Mutating a nanobody against a Vibrio DUF6795 protein

The target is a DUF6795 domain-containing protein from Vibrio, possibly a single domain of it: MNKEDFYEYTPHISGKIFNHKNPIANQEIVFGINSEKVNKEIICKTDNNGSFSFNSIFVERDKETEVIFSEKRVSLYIITEYEGKRAILWNSTLSGFEVTDFERNNLGSLRCDLDSPITSFSFRNENANSAPIYVYSQCSLFGYFESEAIGE

The starting binder is a nanobody, numbered sequentially along its chain rather than by an antibody scheme: QVQLQESGGGLVQAGGSLRLSCAASGQTSRFLTMGWFRQAPGKEREFVALIQFYDGSTYYADSVQGRFTISRDNAETTVYLQMNSLKPEDTAVYYCAASFNIFARNPDDYDYWGQGTQVTVSS

The predicted pose of the binder on its target:
């Protein structure tokens, strides 16, 4: 793949889901990406260890618009329906030009207890004057400067 | 493709009630938030209410708290806004919006928008 022709919108994604300490096997995991350029959804099932993965998503560059505008909003969601409830493994909104360090570090090693509350994690924006980037997840994340469980 | 269609707008006397509906079609089962915004002539679009799909929790702008109720049909991706004790200042075009993000309060947080329905409250 020629990097000059594509953006990496998402890194390789991998993780495990469990209930307390018990892996959840054969569970459907939905990974979705939604932006002006891309609306894609990919589904996989966890293995016997509760593990799941998704390949990186690459988007062709539009040479005529890239210099002037970037994609303003790329929504990512990784979700599953477990015991009648929607569990949130990852939900974020970011610009579409670069995978950030916190995305690469966390999305490659998600560990998610589906009985945990959804937590809001605050990550520093690369632009120091911009608001924090919020990620919502029932997984254990790292590299944030603040977190708060939402709901109970 | 996702499409949102509002209905239920109209003319009502102050103190009256209206119920708006927003029917969503397309790839709608993955929305995490739906909400209502409104825009009066010459003003910016403002947040009115939202509902979180994962647990049904709701949030309201201060100006409508206690008068408006957002709700959802569990069987379909249809969201309602029950508007009670309407005031002339509630006059606006009301927009339904949907997001793939949890807790989306700003217009920029929403991925899809309806075309709007006019609500006019006469004194």
């Amino acid at each position: 793949m020629n990097k000059e022709d594509f953006y990496e919108y998402t890194p390789h994604i991998s993780g495990k889901i469990f209930n307390h300490k018990n892996p959840i096997a054969n569970q459907e995991i939905v990974f979705g990406i939604n932006s002006e350029k891309v609306n894609k959804e990919i589904i996989c099932k966890t293995d016997n260890n509760g593990s799941f993965s998704f390949n990186s998503i690459f988007v062709e560059r539009d040479k005529e618009t890239e210099v002037i505008f970037s994609e303003k909003r790329v929504s990512l969601y990784i979700i599953t329906e477990y015991e009648g409830k929607r569990a949130i493994l990852w939900n974020s909104t970011l610009s579409g030009f670069e995978v950030t360090d916190f995305e690469r570090n966390n999305l490659g090693s998600l560990r998610c207890d589906l009985d945990s509350p959804i937590t809001s994690f605050s990550f520093r924006n690369e632009n120091a004057n911009s608001a924090p980037i919020y990620v919502y997840s029932q997984c254990s994340l790292f590299g944030y400067f603040e977190s708060e469980a939402i709901g109970e | 493709q996702v499409q949102l269609q509002e209905s239920g707008g109209g003319l009502v006397q102050a103190g009256g009630s209206l119920r708006l509906s927003c029917a969503a079609s397309g790839q709608t089962s993955r929305f995490l938030t739906m909400g209502w915004f409104r825009q009066a002539p010459g003003k910016e679009r403002e947040f009115v209410a939202l509902i979180q799909f994962y647990d049904g929790s709701t949030y309201y702008a201060d100006s409508v708290q206690g008068r408006f109720t957002i709700s959802r049909d569990n069987a379909e991706t249809t969201v309602y806004l029950q508007m009670n004790s309407l005031k002339p200042e509630d006059t606006a075009v009301y927009y339904c919006a949907a997001s793939f993000n949890i807790f989306a309060r700003n217009p920029d947080d929403y991925d899809y928008w309806g075309q709007g329905t006019q609500v006019t409250v006469s004194s």

All structures and binding outcomes here are computed estimates, and none has been measured.

Does giving the starting binder isoleucine in place of Tyr54 and glutamine in place of Tyr110 help or hurt binding?

Prediction: It helps greatly. In CDR2, Tyr54 packs against target Ile118, while Ile54 also reaches target Arg86 and Ile88, suggesting that a branched aliphatic group suits this largely nonpolar patch. In CDR3, Gln110 gains a backbone hydrogen bond to target Arg73, although binder Phe31 loses one to target Arg86. Both mutations carry forward into the reference, the best design so far.

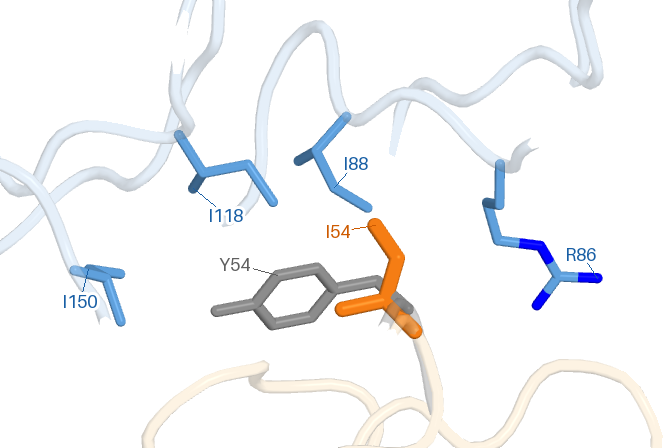
Isoleucine in place of Tyr54 near target Arg86, Ile88 and Ile118, with the old side chain gray, the new one orange and target residues blue. The close-ups each come from a single predicted structure, whose polar contacts are dashed; the text goes by what most predictions agree on, which may be fewer bonds.

Is binding better or worse with methionine in place of Arg30, methionine in place of Tyr59, valine in place of Phe103 and arginine in place of Tyr112?

Prediction: Much worse. Met30 in CDR1 still packs against the target but gives up the salt bridge to target Glu41, which may need a polar partner. Met59 makes no lasting contact, Val103 stays against target Tyr136, and Arg112 hydrogen-bonds to target Asn39. Binder Gln110 and Asp111 also lose hydrogen bonds, so no single cause stands out. The reference stays.

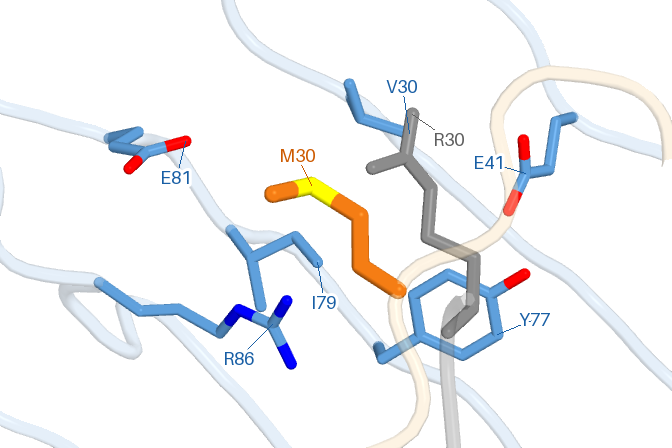
Methionine in place of Arg30, near target Val30, Glu41, Tyr77 and Arg86.

With glycine in place of Ser29, threonine in place of Leu32, isoleucine in place of Phe100 and valine in place of Ile102, does the binder attach better?

Prediction: No, far less well, and no reliable pose emerges. In the reference, binder Leu32, Phe100 and Ile102 all meet the target around its Asn91, and Ser29 bonds to target Arg86. Shrinking all four side chains probably removes too much support, and the variant is dropped.

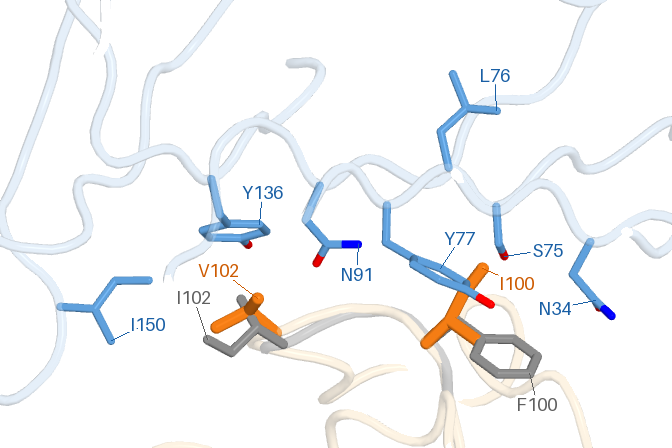
Isoleucine in place of Phe100 and valine in place of Ile102, laid onto the earlier pose near target Tyr77, Asn91 and Tyr136.

Does alanine in place of Ile102, with glutamate in place of Asp108, help or hurt?

Prediction: It hurts. Ala102 keeps the backbone hydrogen bond to target Asn91 and the contact with target Tyr136, but a methyl group presumably fills the space poorly. Glu108 loses aspartate's backbone bond to target Arg73, as does binder Gln110. Neither mutation is kept.

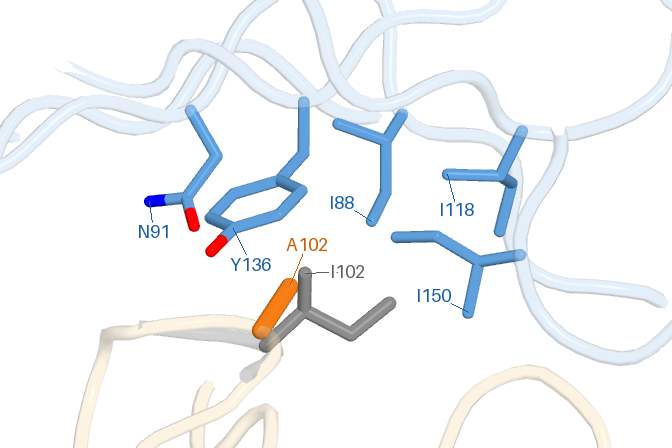
Alanine in place of Ile102, near target Ile88, Asn91 and Tyr136.

Is binding better or worse with asparagine in place of Ser29, arginine in place of Leu32, threonine in place of Ile54 and valine in place of Tyr112?

Prediction: Neither; it looks about equal, in a different pose. Arg32 trades packing on target Ile88 and Asn91 for hydrogen bonds to target Asn39 and Tyr77, and Thr54 trades its packing for a bond to target Arg86. Asn29 and Val112 contribute little contact. The new polar bonds may offset the lost packing, and the reference stays.

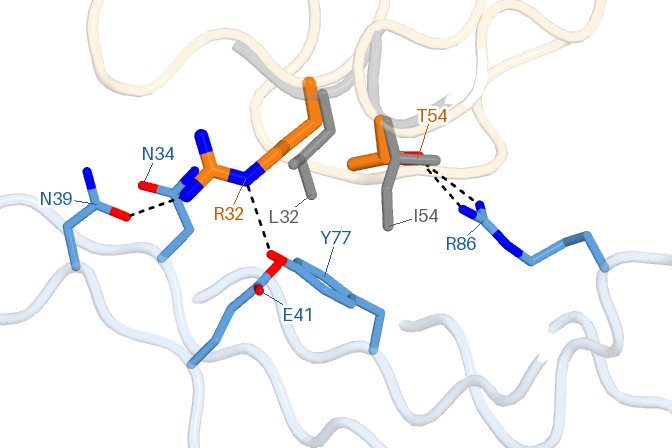
Arginine in place of Leu32 and threonine in place of Ile54 near target Asn39, Tyr77 and Arg86, with the old binder laid onto the new pose.

Does the binder attach better with tyrosine in place of Leu32 and serine in place of Asn101?

Prediction: No, less well. The pose changes, with Tyr32 lying against target Asn34 and Tyr77 instead of Ile88 and Asn91. Ser101 bonds to target Asn91, whereas Asn101 bonds to target Thr93. The bulky ring may not fit leucine's site. The variant is set aside.

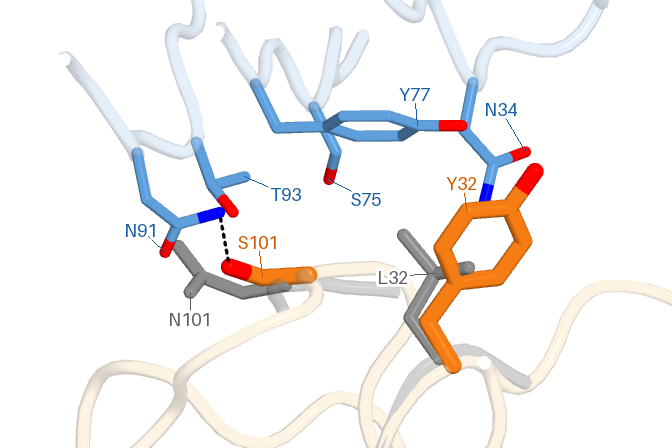
Tyrosine in place of Leu32 and serine in place of Asn101 near target Asn34, Tyr77 and Asn91, with the old binder laid onto the new pose.

Does aspartate in place of Asn101, with asparagine in place of Asp111, help or hurt?

Prediction: It hurts badly. Asp101 keeps the hydrogen bond to target Thr93, and Asn111 bonds to target Asn34 and Arg73 as well as Ser75, so the contacts do not explain the drop. One possibility is the cost of taking a charge at binder position 101 out of water. The reference stays.

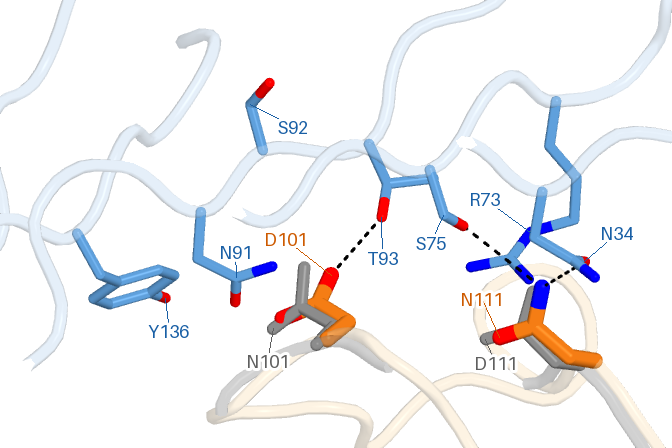
Aspartate in place of Asn101 and asparagine in place of Asp111, near target Asn34, Arg73, Ser75 and Thr93.

Is binding better or worse with glutamine in place of Phe100 and methionine in place of Phe103?

Prediction: Worse. Gln100 retains target Tyr77 and the backbone bond to target Asn91, but loses the packing on target Asn34 and Ser75. Met103 still meets target Tyr136. A flat ring at position 100 probably covers this strand surface better, and both phenylalanines stay.

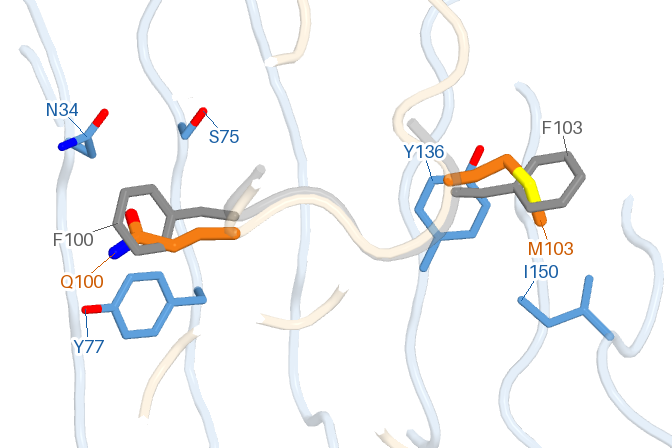
Glutamine in place of Phe100 and methionine in place of Phe103, near target Asn34, Tyr77 and Tyr136.

Does the binder attach better with serine in place of Arg30 and glutamate in place of Asp109?

Prediction: Yes, it attaches better. Ser30 replaces the salt bridge to target Glu41 with a hydrogen bond and still packs on target Tyr77. It also removes a positive charge beside target Arg86, which plausibly relieves repulsion, and binder Phe31 regains its backbone bond there. Glu109, like aspartate, only grazes target Arg73 and Thr93. This variant becomes the reference.

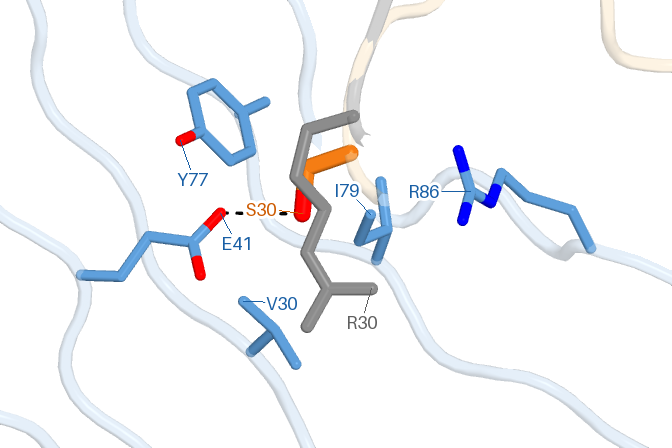
Serine in place of Arg30, near target Glu41, Tyr77 and Arg86.

Does isoleucine in place of Phe103, with lysine in place of Arg105, help or hurt?

Prediction: It hurts. Ile103 packs on target Tyr136 as phenylalanine does, and neither residue at 105 holds onto the target. Binder Ile102 and Asp108 even gain contacts, leaving the loss unexplained. The reference stays.

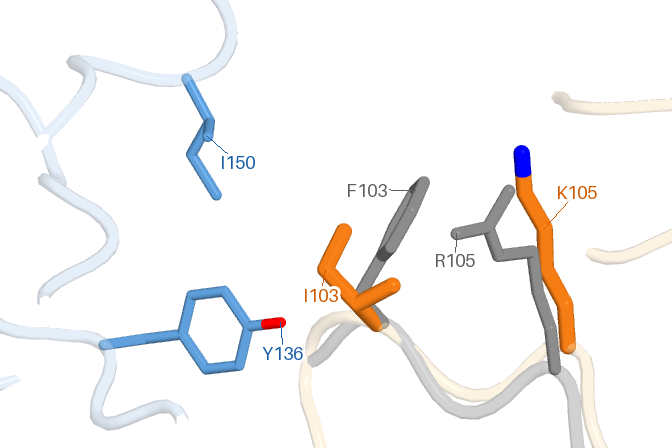
Isoleucine in place of Phe103 and lysine in place of Arg105, with target Tyr136 and Ile150.

Is binding better or worse with glutamate in place of Ser30, lysine in place of Ile54, isoleucine in place of Phe103 and isoleucine in place of Glu109?

Prediction: Worse, in a different pose. Glu30 loses serine's contacts, perhaps repelled by target Glu41. Lys54 leaves target Arg86 and Ile88 for target Tyr134 and a salt bridge with Glu148. Ile103 stays on target Tyr136, and Ile109 moves to target Tyr77 and Arg86. The new contacts apparently fail to compensate, and nothing is kept.

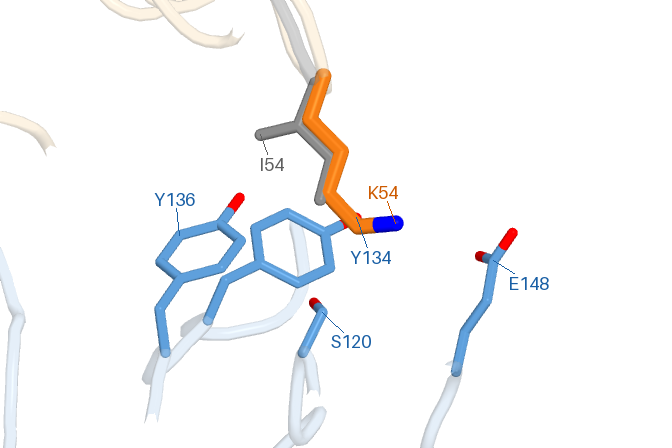
Lysine in place of Ile54 near target Tyr134 and Glu148, with the old binder laid onto the new pose.

Does the binder attach better with arginine in place of Ser30, valine in place of Ile54, leucine in place of Ile102 and tyrosine in place of Gln110?

Prediction: No, far less well. Arg30 restores the salt bridge to target Glu41, but also the like charge beside target Arg86. Val54 reaches target Ile88 and Ile118 but no longer Arg86. Leu102 and Tyr110 make much the same contacts as the residues they replace. The loss may therefore come from positions 30 and 54. The reference stays.

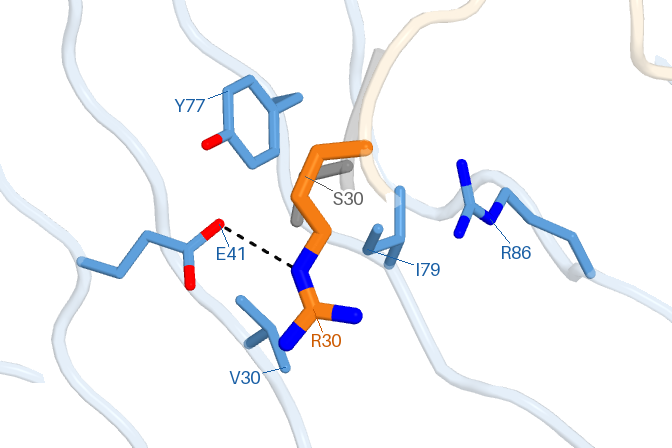
Arginine in place of Ser30, near target Glu41, Tyr77 and Arg86.

Does serine in place of Thr33, with leucine in place of Ile102, help or hurt?

Prediction: It helps. Leu102 keeps its hold on target Asn91 and Tyr136 and now packs against target Ile88 and Ile118 too. Branching farther from the backbone may let it fill this hydrophobic patch better. Neither residue at 33 makes lasting contact, though an indirect effect is possible. Both mutations enter the reference.

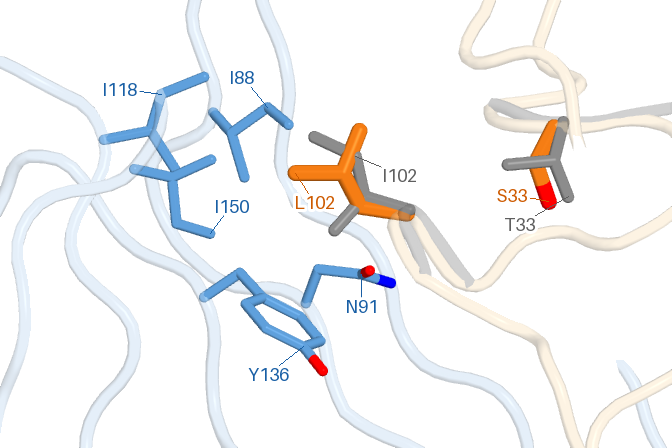
Leucine in place of Ile102 and serine in place of Thr33, with target Ile88, Ile118 and Tyr136.

Is binding better or worse with isoleucine in place of Phe103 and serine in place of Asn106?

Prediction: Neither; it looks about equal. Ile103 adds target Ile150 to the contact with Tyr136, while position 106 stays off the interface. Binder Leu32 and Asp111 lose packing on target Ile88 and Asn34 respectively, perhaps cancelling the gain. The reference stays.

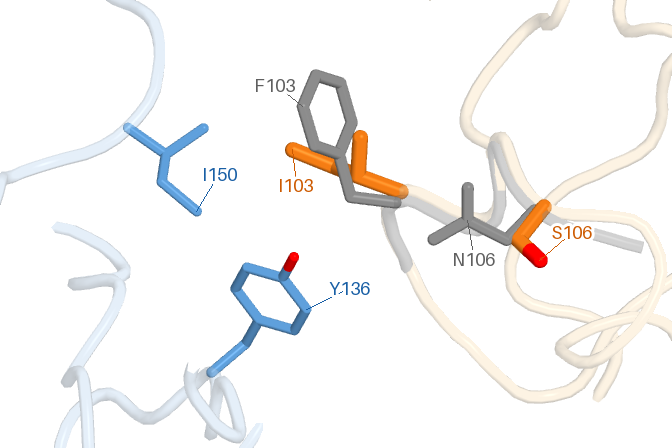
Isoleucine in place of Phe103 and serine in place of Asn106, with target Tyr136 and Ile150.

Does the binder attach better with aspartate in place of Ser29 and alanine in place of Ser30?

Prediction: No, less well. The pose shifts, and Asp29 loses the backbone bond to target Arg86. Ala30, with no hydroxyl to offer target Glu41, sits by target Asn34 and Glu36 instead. The serines seem to help anchor CDR1, and both stay.

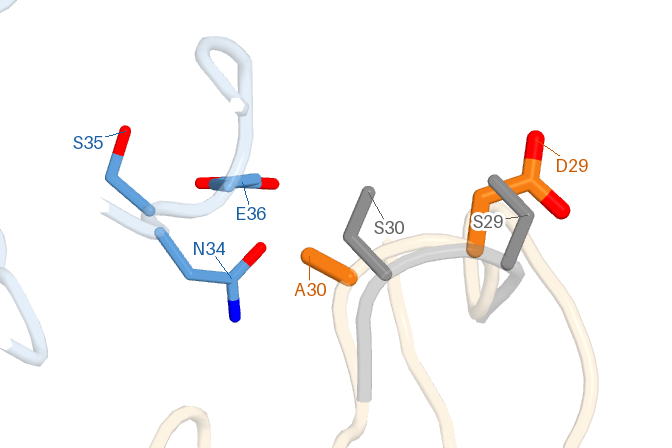
Alanine in place of Ser30 and aspartate in place of Ser29 near target Asn34 and Glu36, with the old binder laid onto the new pose.

Does phenylalanine in place of Tyr59, with alanine in place of Phe100, help or hurt?

Prediction: It hurts badly. Phe59 loses only a glancing contact with target Ile150. Ala100 still meets target Asn34, Tyr77 and Asn91, but with much less surface. CDR1 rearranges, losing its backbone bonds to target Arg86, so the ring at 100 may also brace that loop. The variant is dropped.

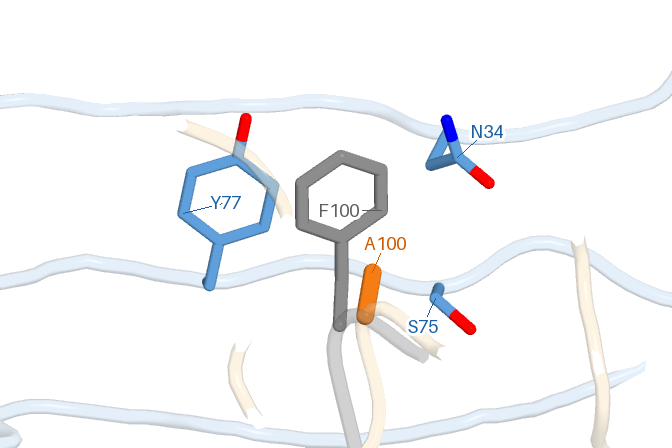
Alanine in place of Phe100, near target Asn34, Ser75 and Tyr77.

Is binding better or worse with serine in place of Glu109 and glutamine in place of Tyr112?

Prediction: Much worse. Gln112 loses tyrosine's hydrogen bond to target Asn34, Ser109 only brushes target Arg73, and binder Asp111 stops packing against that arginine. These modest changes only partly explain so large a drop. The reference stays.

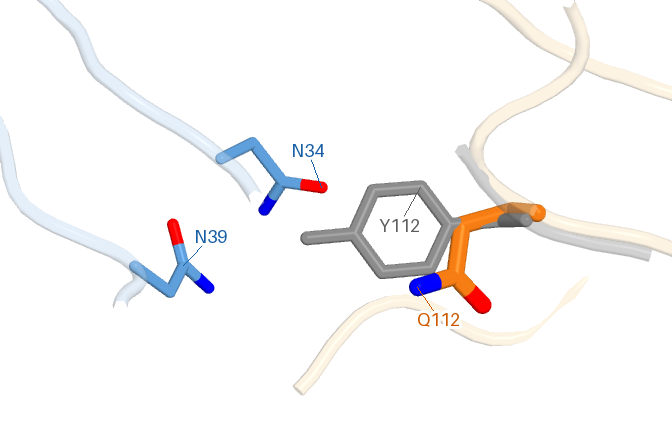
Glutamine in place of Tyr112, with target Asn34 and Asn39.

Does the binder attach better with leucine in place of Phe31, isoleucine in place of Phe103, lysine in place of Arg105 and asparagine in place of Asp111?

Prediction: Yes, it attaches better. Asn111 gives up the salt bridge to target Arg73 but hydrogen-bonds to target Asn34 as well as Ser75, as suits an amide that can both donate and accept. Leu31 keeps the backbone bond to target Arg86, Ile103 adds target Ile150, and Lys105 makes no lasting contact. The mutations at 103, 105 and 111 all appear in earlier variants that fare worse, so context seems to matter. All four are kept.

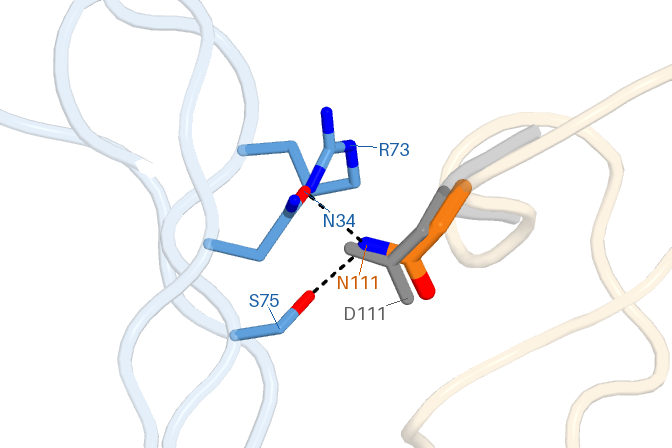
Asparagine in place of Asp111, near target Asn34, Arg73 and Ser75.

This variant is the best overall, predicted to bind far better than the starting design: QVQLQESGGGLVQAGGSLRLSCAASGQTSSLLSMGWFRQAPGKEREFVALIQFIDGSTYYADSVQGRFTISRDNAETTVYLQMNSLKPEDTAVYYCAASFNLIAKNPDEQNYWGQGTQVTVSS

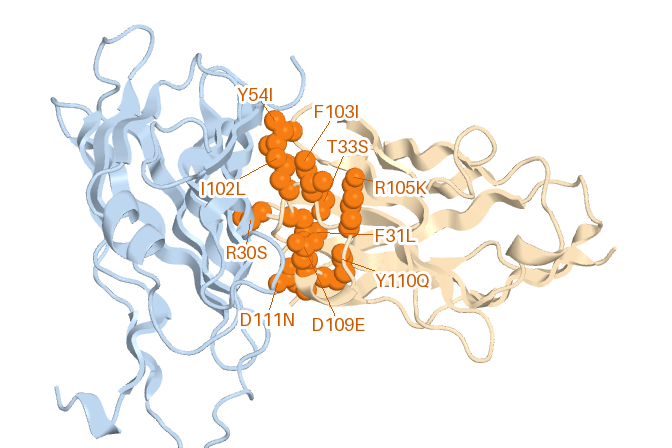
The final complex, with the target pale blue, the binder pale orange and side chains that differ from the start as orange spheres.

Because every variant combines mutations, preferences at single positions are inferences. The predictions favor a CDR3 with phenylalanine at 100 against target Asn34 and Tyr77, neutral asparagine at 101 bonding to target Thr93, and backbone bonds from 100 and 102 to target Asn91. They favor aliphatic side chains, binder Leu32, Ile54 and Leu102, over the area around target Ile88, Asn91, Ile118 and Tyr136, with a hydrophobic residue at 103 also meeting Tyr136.

Around this core, the predictions favor serine at binder position 30 for target Glu41, CDR1 backbone bonds to target Arg86, a hydrogen-bonding side chain at 111 for target Asn34 and Ser75, and keeping binder Tyr112. They argue against shrinking positions 100 and 102, placing a charge at 30 or 101, and assuming that a salt bridge must beat a well-placed neutral hydrogen bond.